A surface that mixes charged side chains with small nonpolar patches poses a double problem for a binder, which must cover the nonpolar parts while finding partners for any charges it takes out of water. The site considered here, on a RimJ/RimL family protein N-acetyltransferase from Bacteroidota, was of this kind, with lysines and acidic residues set among prolines and aromatic rings.

Target sequence: MKKIVETERLVLAEAEVKDYPFFRKLLNSPNWIQFIGDRGVKTNQQAKDYIKSNLIASYKNNGYGLYKMCLKSSLEPIGICGLVKRDYLDDPDIGFAILPEQEGKGYTHEASLSILAYGKEKLKLPRILAITTDENIGSQKLIRKIGLLENGTIKPKTDKEEYLLFST

The starting design was an 80-residue minibinder that met the target with its second and third helices: SRLARLLSAAVAALRRLFGRRGIVVEPPFRAEGPSSDDLVFLYWNLDRAEALGFSEEEIEEAEEAIEEFDEELDEEEAQQ

Here is the predicted structure of the unmutated complex.
Amino acid sequence: MKKIVETERLVLAEAEVKDYPFFRKLLNSPNWIQFIGDRGVKTNQQAKDYIKSNLIASYKNNGYGLYKMCLKSSLEPIGICGLVKRDYLDDPDIGFAILPEQEGKGYTHEASLSILAYGKEKLKLPRILAITTDENIGSQKLIRKIGLLENGTIKPKTDKEEYLLFST
Amino acid sequence: SRLARLLSAAVAALRRLFGRRGIVVEPPFRAEGPSSDDLVFLYWNLDRAEALGFSEEEIEEAEEAIEEFDEELDEEEAQQ
């Protein structure tokens, strides 16, 4: 396990292919489907492929990505949090998702603060963004709570939807 | 069923492994029978064993039992 940051209660680590059962579960959770979208990850092999192409490739190519969020005490995986490189944004955006049974405990807020600090202090990023939909009230609240400010909207060419854009 | 036997064997192997250090392994209660949620629990416990300093040789029995359950689960899902 390659640990990236530790917080009071969490370890954030690079995902490994053996994490595929957890990612298959997370990518099919209700909030993932509703707000992030169905990635079509329905089989074990598809989950392994997702980890390789979307997570491990990002660590290798960009020096950052989405990290597995684990409880420090047990190493139980509960979600993801990290930085995403998108072709249509000038700076990385922070992303997060958590299993429904782990919501409401402040874990995503705690992880997001540590990722902002990591991005600024270790990666030397001058700016970190966030995008979300206007329907995703929970994401908007978290993004504001970690200190990001509204900075207009963006509409990616590959998407029919406009997103709210936030910035450090 | 074969799937249930393989899950039980994987859990028993984890219990033998962790029992060497007095650590209790308790699988989550499930009414629906074996599923991919059990794989999450099983692979999570391999990570715990590595973090606690068990060697690859010490983990091997549990890893093999988990992989056998994993393969059987994948085969049964492919037949649905």
């Amino acid at each position: 396990m390659k640990k990236i940051v530790e917080t009071e209660r969490l370890v954030l680590a690079e995902a490994e292919v053996k994490d595929y059962p957890f990612f298959r579960k997370l990518l099919n959770s209700p909030n993932w489907i509703q707000f992030i979208g169905d990635r079509g990850v329905k089989t074990n092999q598809q989950a392994k492929d997702y980890i390789k192409s979307n997570l491990i490739a990002s660590y290798k190519n960009n020096g950052y990505g989405l990290y597995k969020m684990c409880l420090k005490s047990s190493l139980e995986p509960i979600g993801i949090c990290g930085l995403v490189k998108r072709d249509y944004l000038d700076d990385p955006d922070i992303g997060f998702a958590i299993l429904p049974e782990q919501e409401g405990k402040g874990y995503t807020h705690e992880a997001s603060l540590s990722i902002l600090a990591y991005g600024k202090e270790k990666l030397k990023l001058p700016r970190i963004l966030a995008i979300t939909t206007d329907e995703n009230i929970g994401s908007q609240k978290l993004i504001r709570k970690i200190g990001l400010l509204e900075n207009g909207t963006i509409k990616p060419k590959t998407d029919k939807e406009e997103y709210l854009l936030f910035s450090t | 069923s074969r799937l249930a036997r393989l899950l039980s064997a994987a859990v028993a192997a984890l219990r033998r492994l962790f029992g060497r250090r007095g650590i209790v392994v308790e699988p989550p209660f499930r009414a629906e029978g074996p599923s991919s949620d059990d794989l999450v629990f099983l692979y999570w416990n391999l990570d715990r064993a590595e973090a606690l300093g068990f060697s690859e040789e010490e983990i091997e029995e549990a890893e093999e039992a988990i992989e056998e359950f994993d393969e059987e689960l994948d085969e049964e899902e492919a037949q649905q």

All structures and binding effects described here were computed, not measured. Each variant was made from the working design, the best one so far, and compared with it.

The first mutation, E77S, replaced the binder's Glu77, which formed a salt bridge from helix 3 to target Arg24. Set against the working design, the variant was predicted to bind much more weakly. No reliable bound structure emerged. Serine is short and neutral, so the lost charge pair was the likely cause.

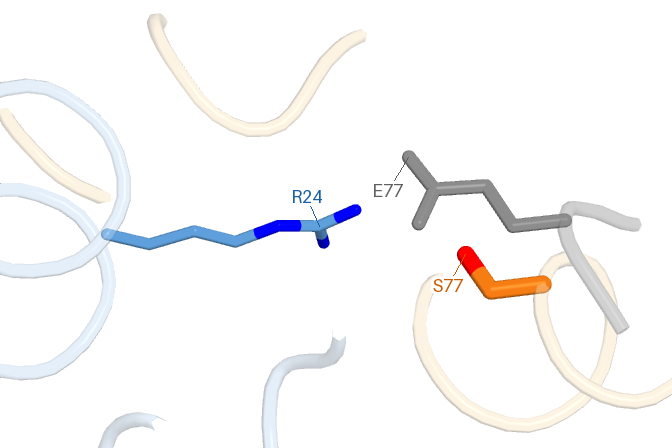
Close-up of E77S with target Arg24, showing the old side chain in gray, the new one in orange and the target in blue. Only one of the repeated predictions is pictured each time, with dashes for its possible hydrogen bonds; only those that persist from model to model count as bonds in the text.

In helix 2, the binder's Arg48 rested against target Ser74. Introducing R48H produced a large loss in predicted binding and left the binder's placement uncertain. A short, mostly neutral histidine may have been unable to follow the target loop as a flexible arginine could.

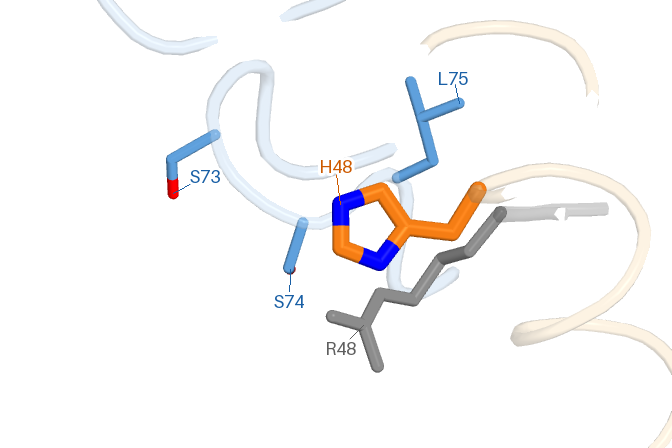
R48H with target Ser73, Ser74 and Leu75.

The binder's Asp70 was hydrogen-bonded to target Tyr20. When D70E was modeled, it appeared to leave binding essentially unaffected. Glutamate kept the hydrogen bond and also lay against the tyrosine, while binder Val40 picked up a contact with target Pro77. Either acid seemed able to serve, and Asp70 stayed.

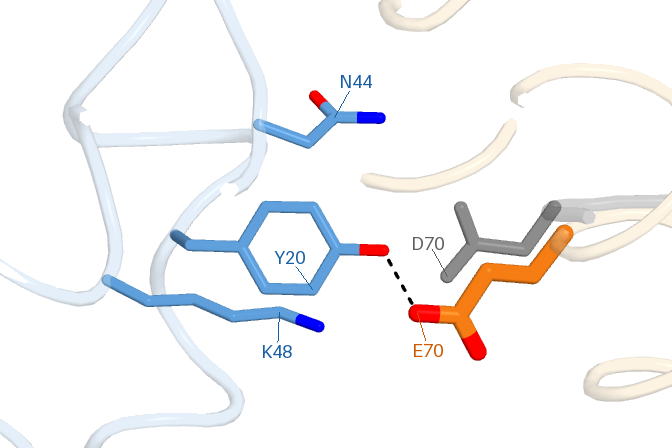
D70E with target Tyr20, Asn44 and Lys48.

E77R reversed the charge of the binder glutamate paired with target Arg24. This variant was predicted to bind far more weakly than the working design. It had no dependable binding mode, plausibly because an attraction had become a repulsion between arginines.

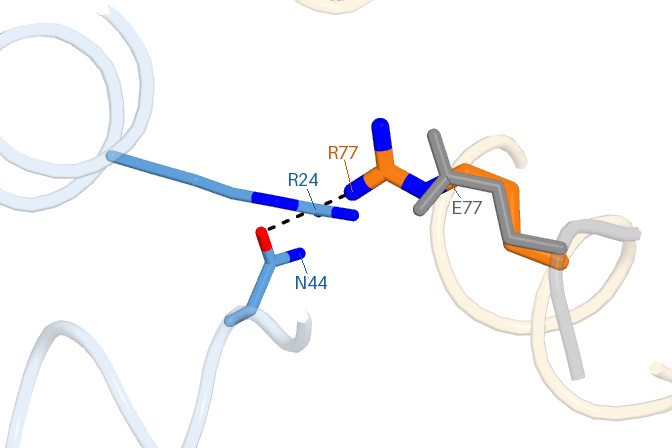
E77R with target Arg24 and Asn44.

The binder's Trp44 lay against target Glu76 and Pro77 and hydrogen-bonded to the backbone of target Ser74. Introducing W44G caused a steep loss in computed binding. The complex could not be modeled with confidence. Glycine removes the entire ring system and also favors helices poorly, and either effect could have contributed.

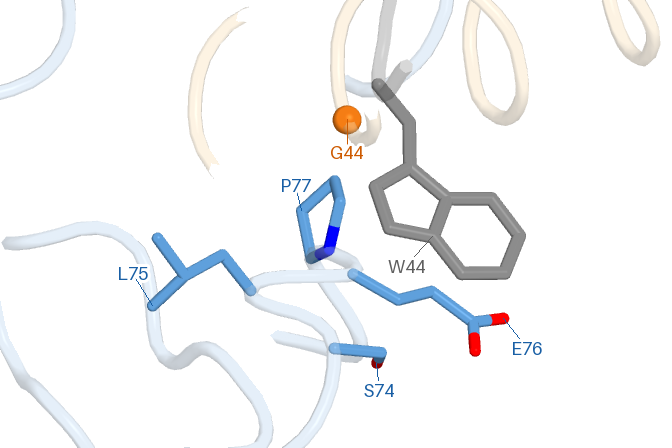
W44G with target Ser74, Leu75, Glu76 and Pro77.

Binder Asp37 sat against target Lys25. The model of D37H indicated severely impaired binding, with no well-defined position for the binder. Even without a salt bridge, a carboxylate near a lysine can be favorable, and histidine probably forfeited that attraction.

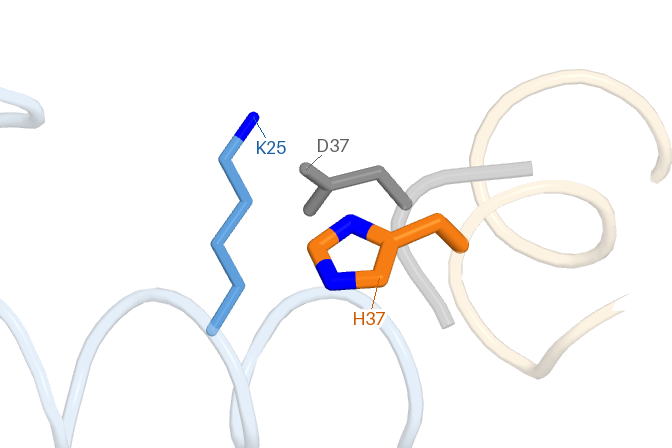
D37H with target Lys25.

Binder Ala51 only grazed target Leu75. Compared with the working design, the A51D variant was expected to bind much more weakly. No trustworthy arrangement of the two chains was found. Placing a charge beside a leucine may have cost aspartate its surrounding water without supplying a partner.

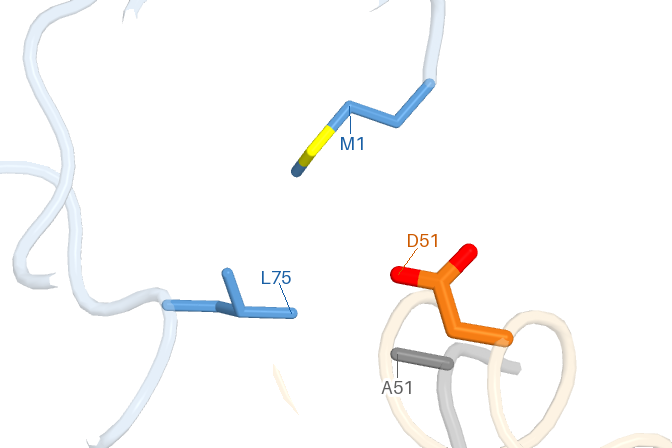
A51D with target Met1 and Leu75.

D37Q exchanged the binder aspartate beside target Lys25 for a longer, neutral amide. The mutation produced a large predicted loss of binding, again without a credible docked structure. As with histidine, the missing negative charge was a likely reason.

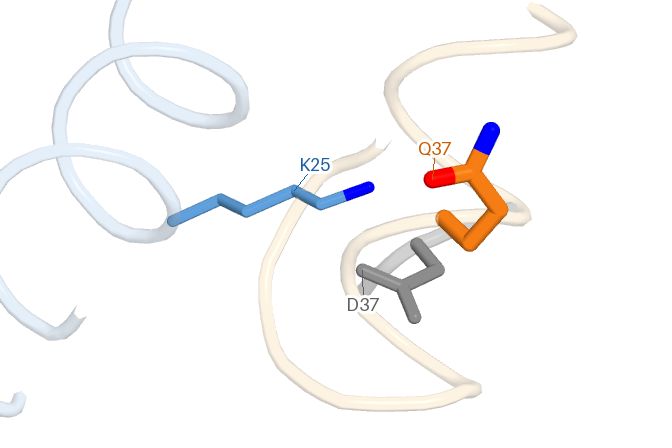
D37Q laid onto the earlier design's pose, with target Lys25.

D37N put an amide of nearly the same shape in place of that aspartate next to target Lys25. In the model it impaired binding, though less severely than histidine or glutamine had. Asn37 made only glancing contact with the lysine. Together, these substitutions suggested that aspartate's compact shape helped, but that its charge was needed too.

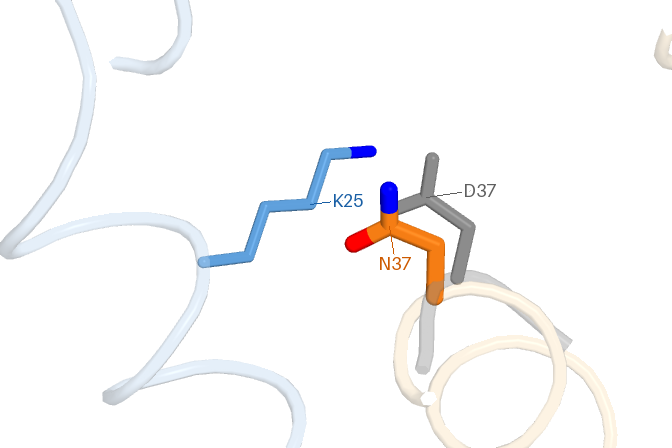
D37N with target Lys25.

W44Y offered a smaller aromatic ring where the binder's tryptophan met target Ser74, Glu76 and Pro77. The variant was predicted to bind far more weakly than the working design, and its position on the target was unresolved. With both glycine and tyrosine faring badly, the breadth and shape of the indole seemed to matter more than aromatic character alone.

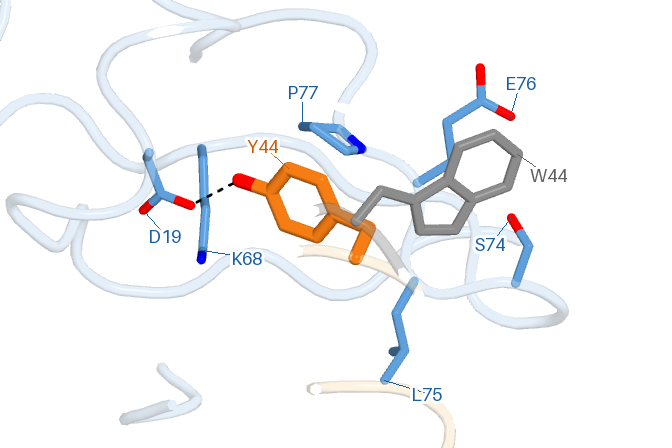
W44Y with target Asp19, Lys68, Ser74, Leu75, Glu76 and Pro77.

The binder's Leu39 made a nonpolar contact with target Pro21, in one of the target's helices. Introducing L39F brought a large loss in modeled binding. No convincing complex resulted, perhaps because the rigid phenyl ring fitted poorly against the proline.

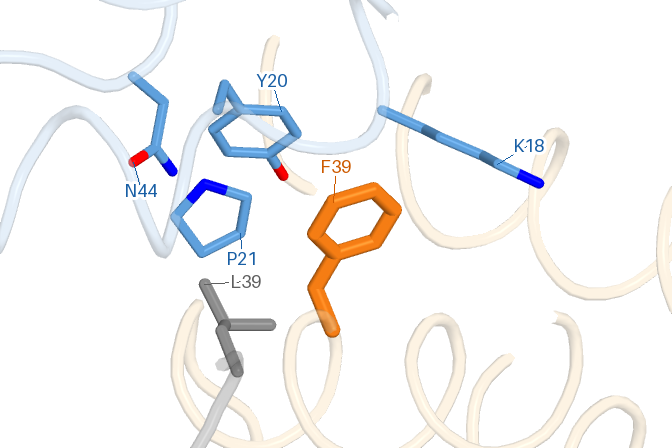
L39F with target Lys18, Tyr20, Pro21 and Asn44.

L39I replaced the same leucine at target Pro21 with its isomer. Once modeled, it appeared to impair binding greatly, leaving the binding mode in doubt. Isoleucine matches leucine in size but branches closer to the backbone. This result and the phenylalanine one pointed to a need for leucine's particular shape.

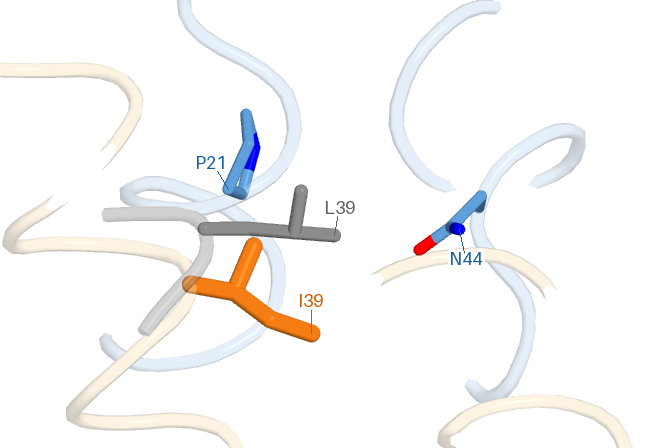
L39I with target Pro21 and Asn44.

Next along the helix, binder Val40 touched target Pro21 and Phe22. Against the working design, the V40I variant was predicted to bind much more tightly. Ile40 kept those contacts and reached target Pro77. Elsewhere, binder Asp47 settled against target Met1, and binder Glu50 hydrogen-bonded to the Met1 backbone. On the other hand, Asp47 came near the like-charged target Glu16, and binder Trp44 lost its hydrogen bond to target Ser74.

The added carbon probably filled the nonpolar patch better and slightly reseated the helix. Touching Pro77 was unlikely to be the whole explanation, since valine had done so in the D70E variant without benefit. V40I was carried into the working design.

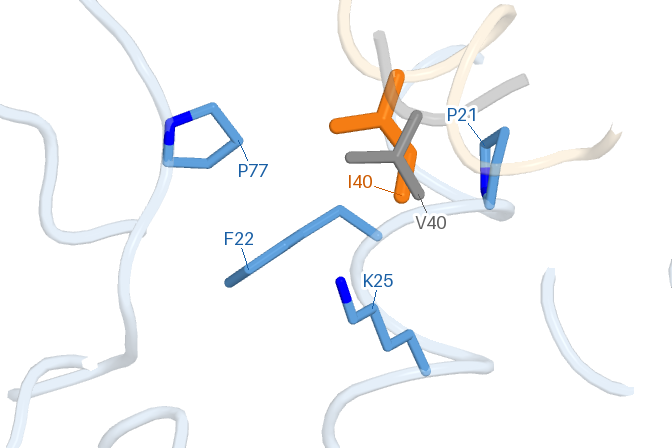
V40I with target Pro21, Phe22, Lys25 and Pro77.

Binder Phe41 had no persistent contact with the target. Introduced into the new working design, F41K produced a loss in predicted binding. Lysine made no lasting contact either, so the interface did not explain the result, although an effect on the binder's own packing was possible. Phe41 was retained.

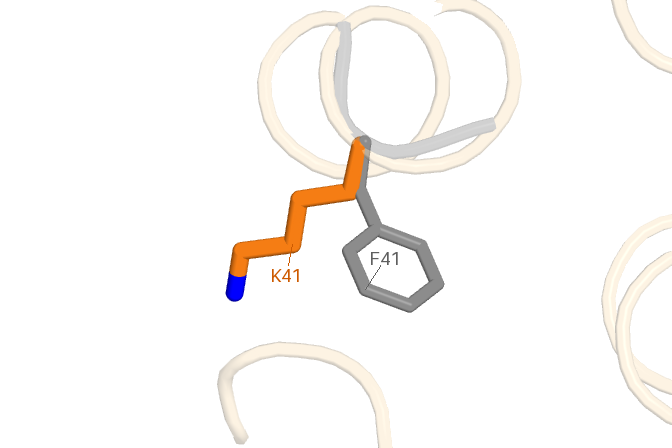
Close-up of F41K, with no target residue near enough to be drawn.

In the working design, binder Ala51 only brushed target Lys3 and Leu75. A51Y was modeled next, and it appeared to enhance binding. Tyr51 lay against target Lys3, Glu6, Val11 and Leu75 and hydrogen-bonded to Glu6, while binder Arg48 came to rest on target Ser74 and Leu75. Unlike the aspartate tried earlier, tyrosine could cover nonpolar surface and offer a neutral hydroxyl to an acid, which likely accounted for the gain. A51Y joined the working design.

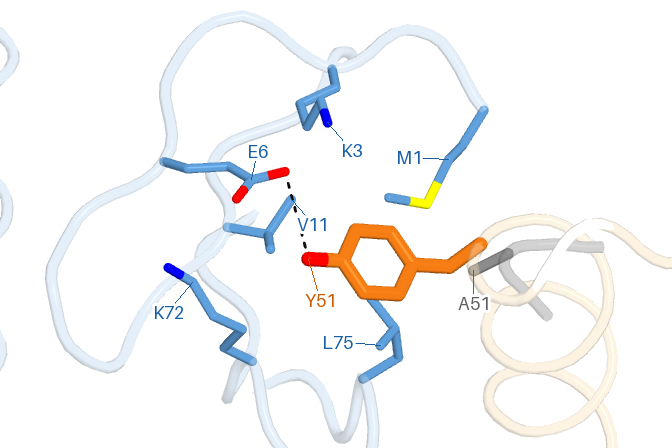
A51Y with target Met1, Lys3, Glu6, Val11, Lys72 and Leu75.

E77D shortened the binder glutamate, which by then had a hydrogen bond to target Asn44 as well as its salt bridge to target Arg24. The variant and the working design were predicted to bind about equally. Asp77 kept the salt bridge, lay against Asn44 and hydrogen-bonded to its backbone. Taken with the serine and arginine results, this suggested that charge mattered more than length here. Glu77 stayed.

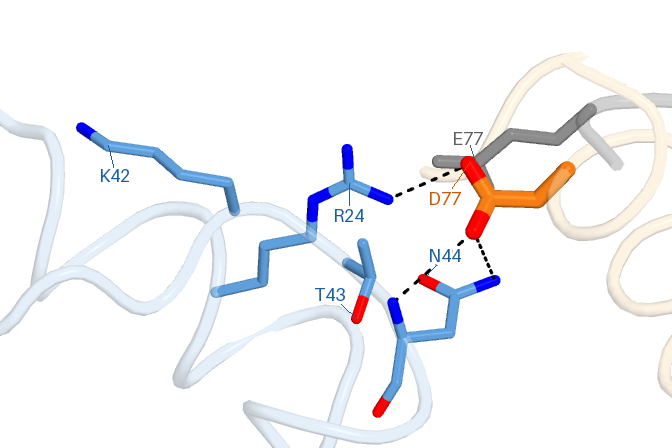
E77D with target Arg24, Lys42, Thr43 and Asn44.

The best design overall was V40I+A51Y, which had a confidently modeled interface and was predicted to bind far better than the starting design.

Final sequence: SRLARLLSAAVAALRRLFGRRGIVVEPPFRAEGPSSDDLIFLYWNLDRAEYLGFSEEEIEEAEEAIEEFDEELDEEEAQQ

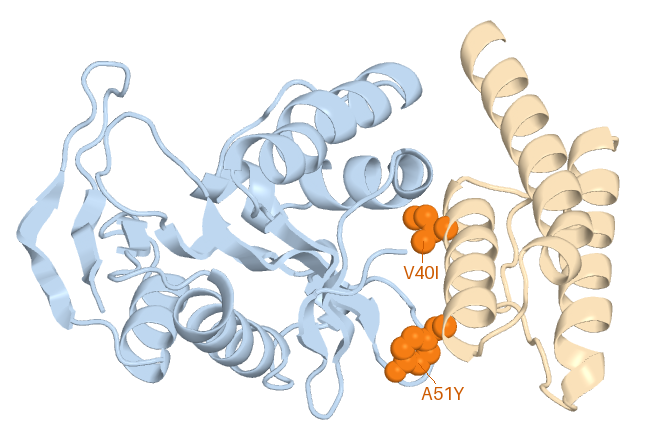
The whole final complex, with the target in pale blue, the binder in pale orange and the side chains that differ from the start as orange spheres.

For this target, the predictions favored a closely fitted nonpolar core on the binder's helix 2: leucine at 39 against target Pro21, isoleucine at 40 across target Pro21, Phe22, Lys25 and Pro77, and tryptophan at 44 along target Leu75, Glu76 and Pro77. Further along, they favored arginine at 48 against target Ser74 and Leu75, and tyrosine at 51 to cover target Val11 and Leu75 and hydrogen-bond to Glu6.

Around that core, the models favored acids. Binder Asp37 formed a salt bridge with target Lys25 in the final complex, and either aspartate or glutamate served at 70, facing target Tyr20, and at 77, facing target Arg24. Binder Asp47 also paired with target Lys18 and Lys68, but was never varied.

The predictions argued against removing the negative charge at binder positions 37 or 77, shrinking Trp44, reshaping Leu39, or placing histidine at 48 or aspartate at 51. They also favored keeping the binder's Phe41, even though it lay outside the interface.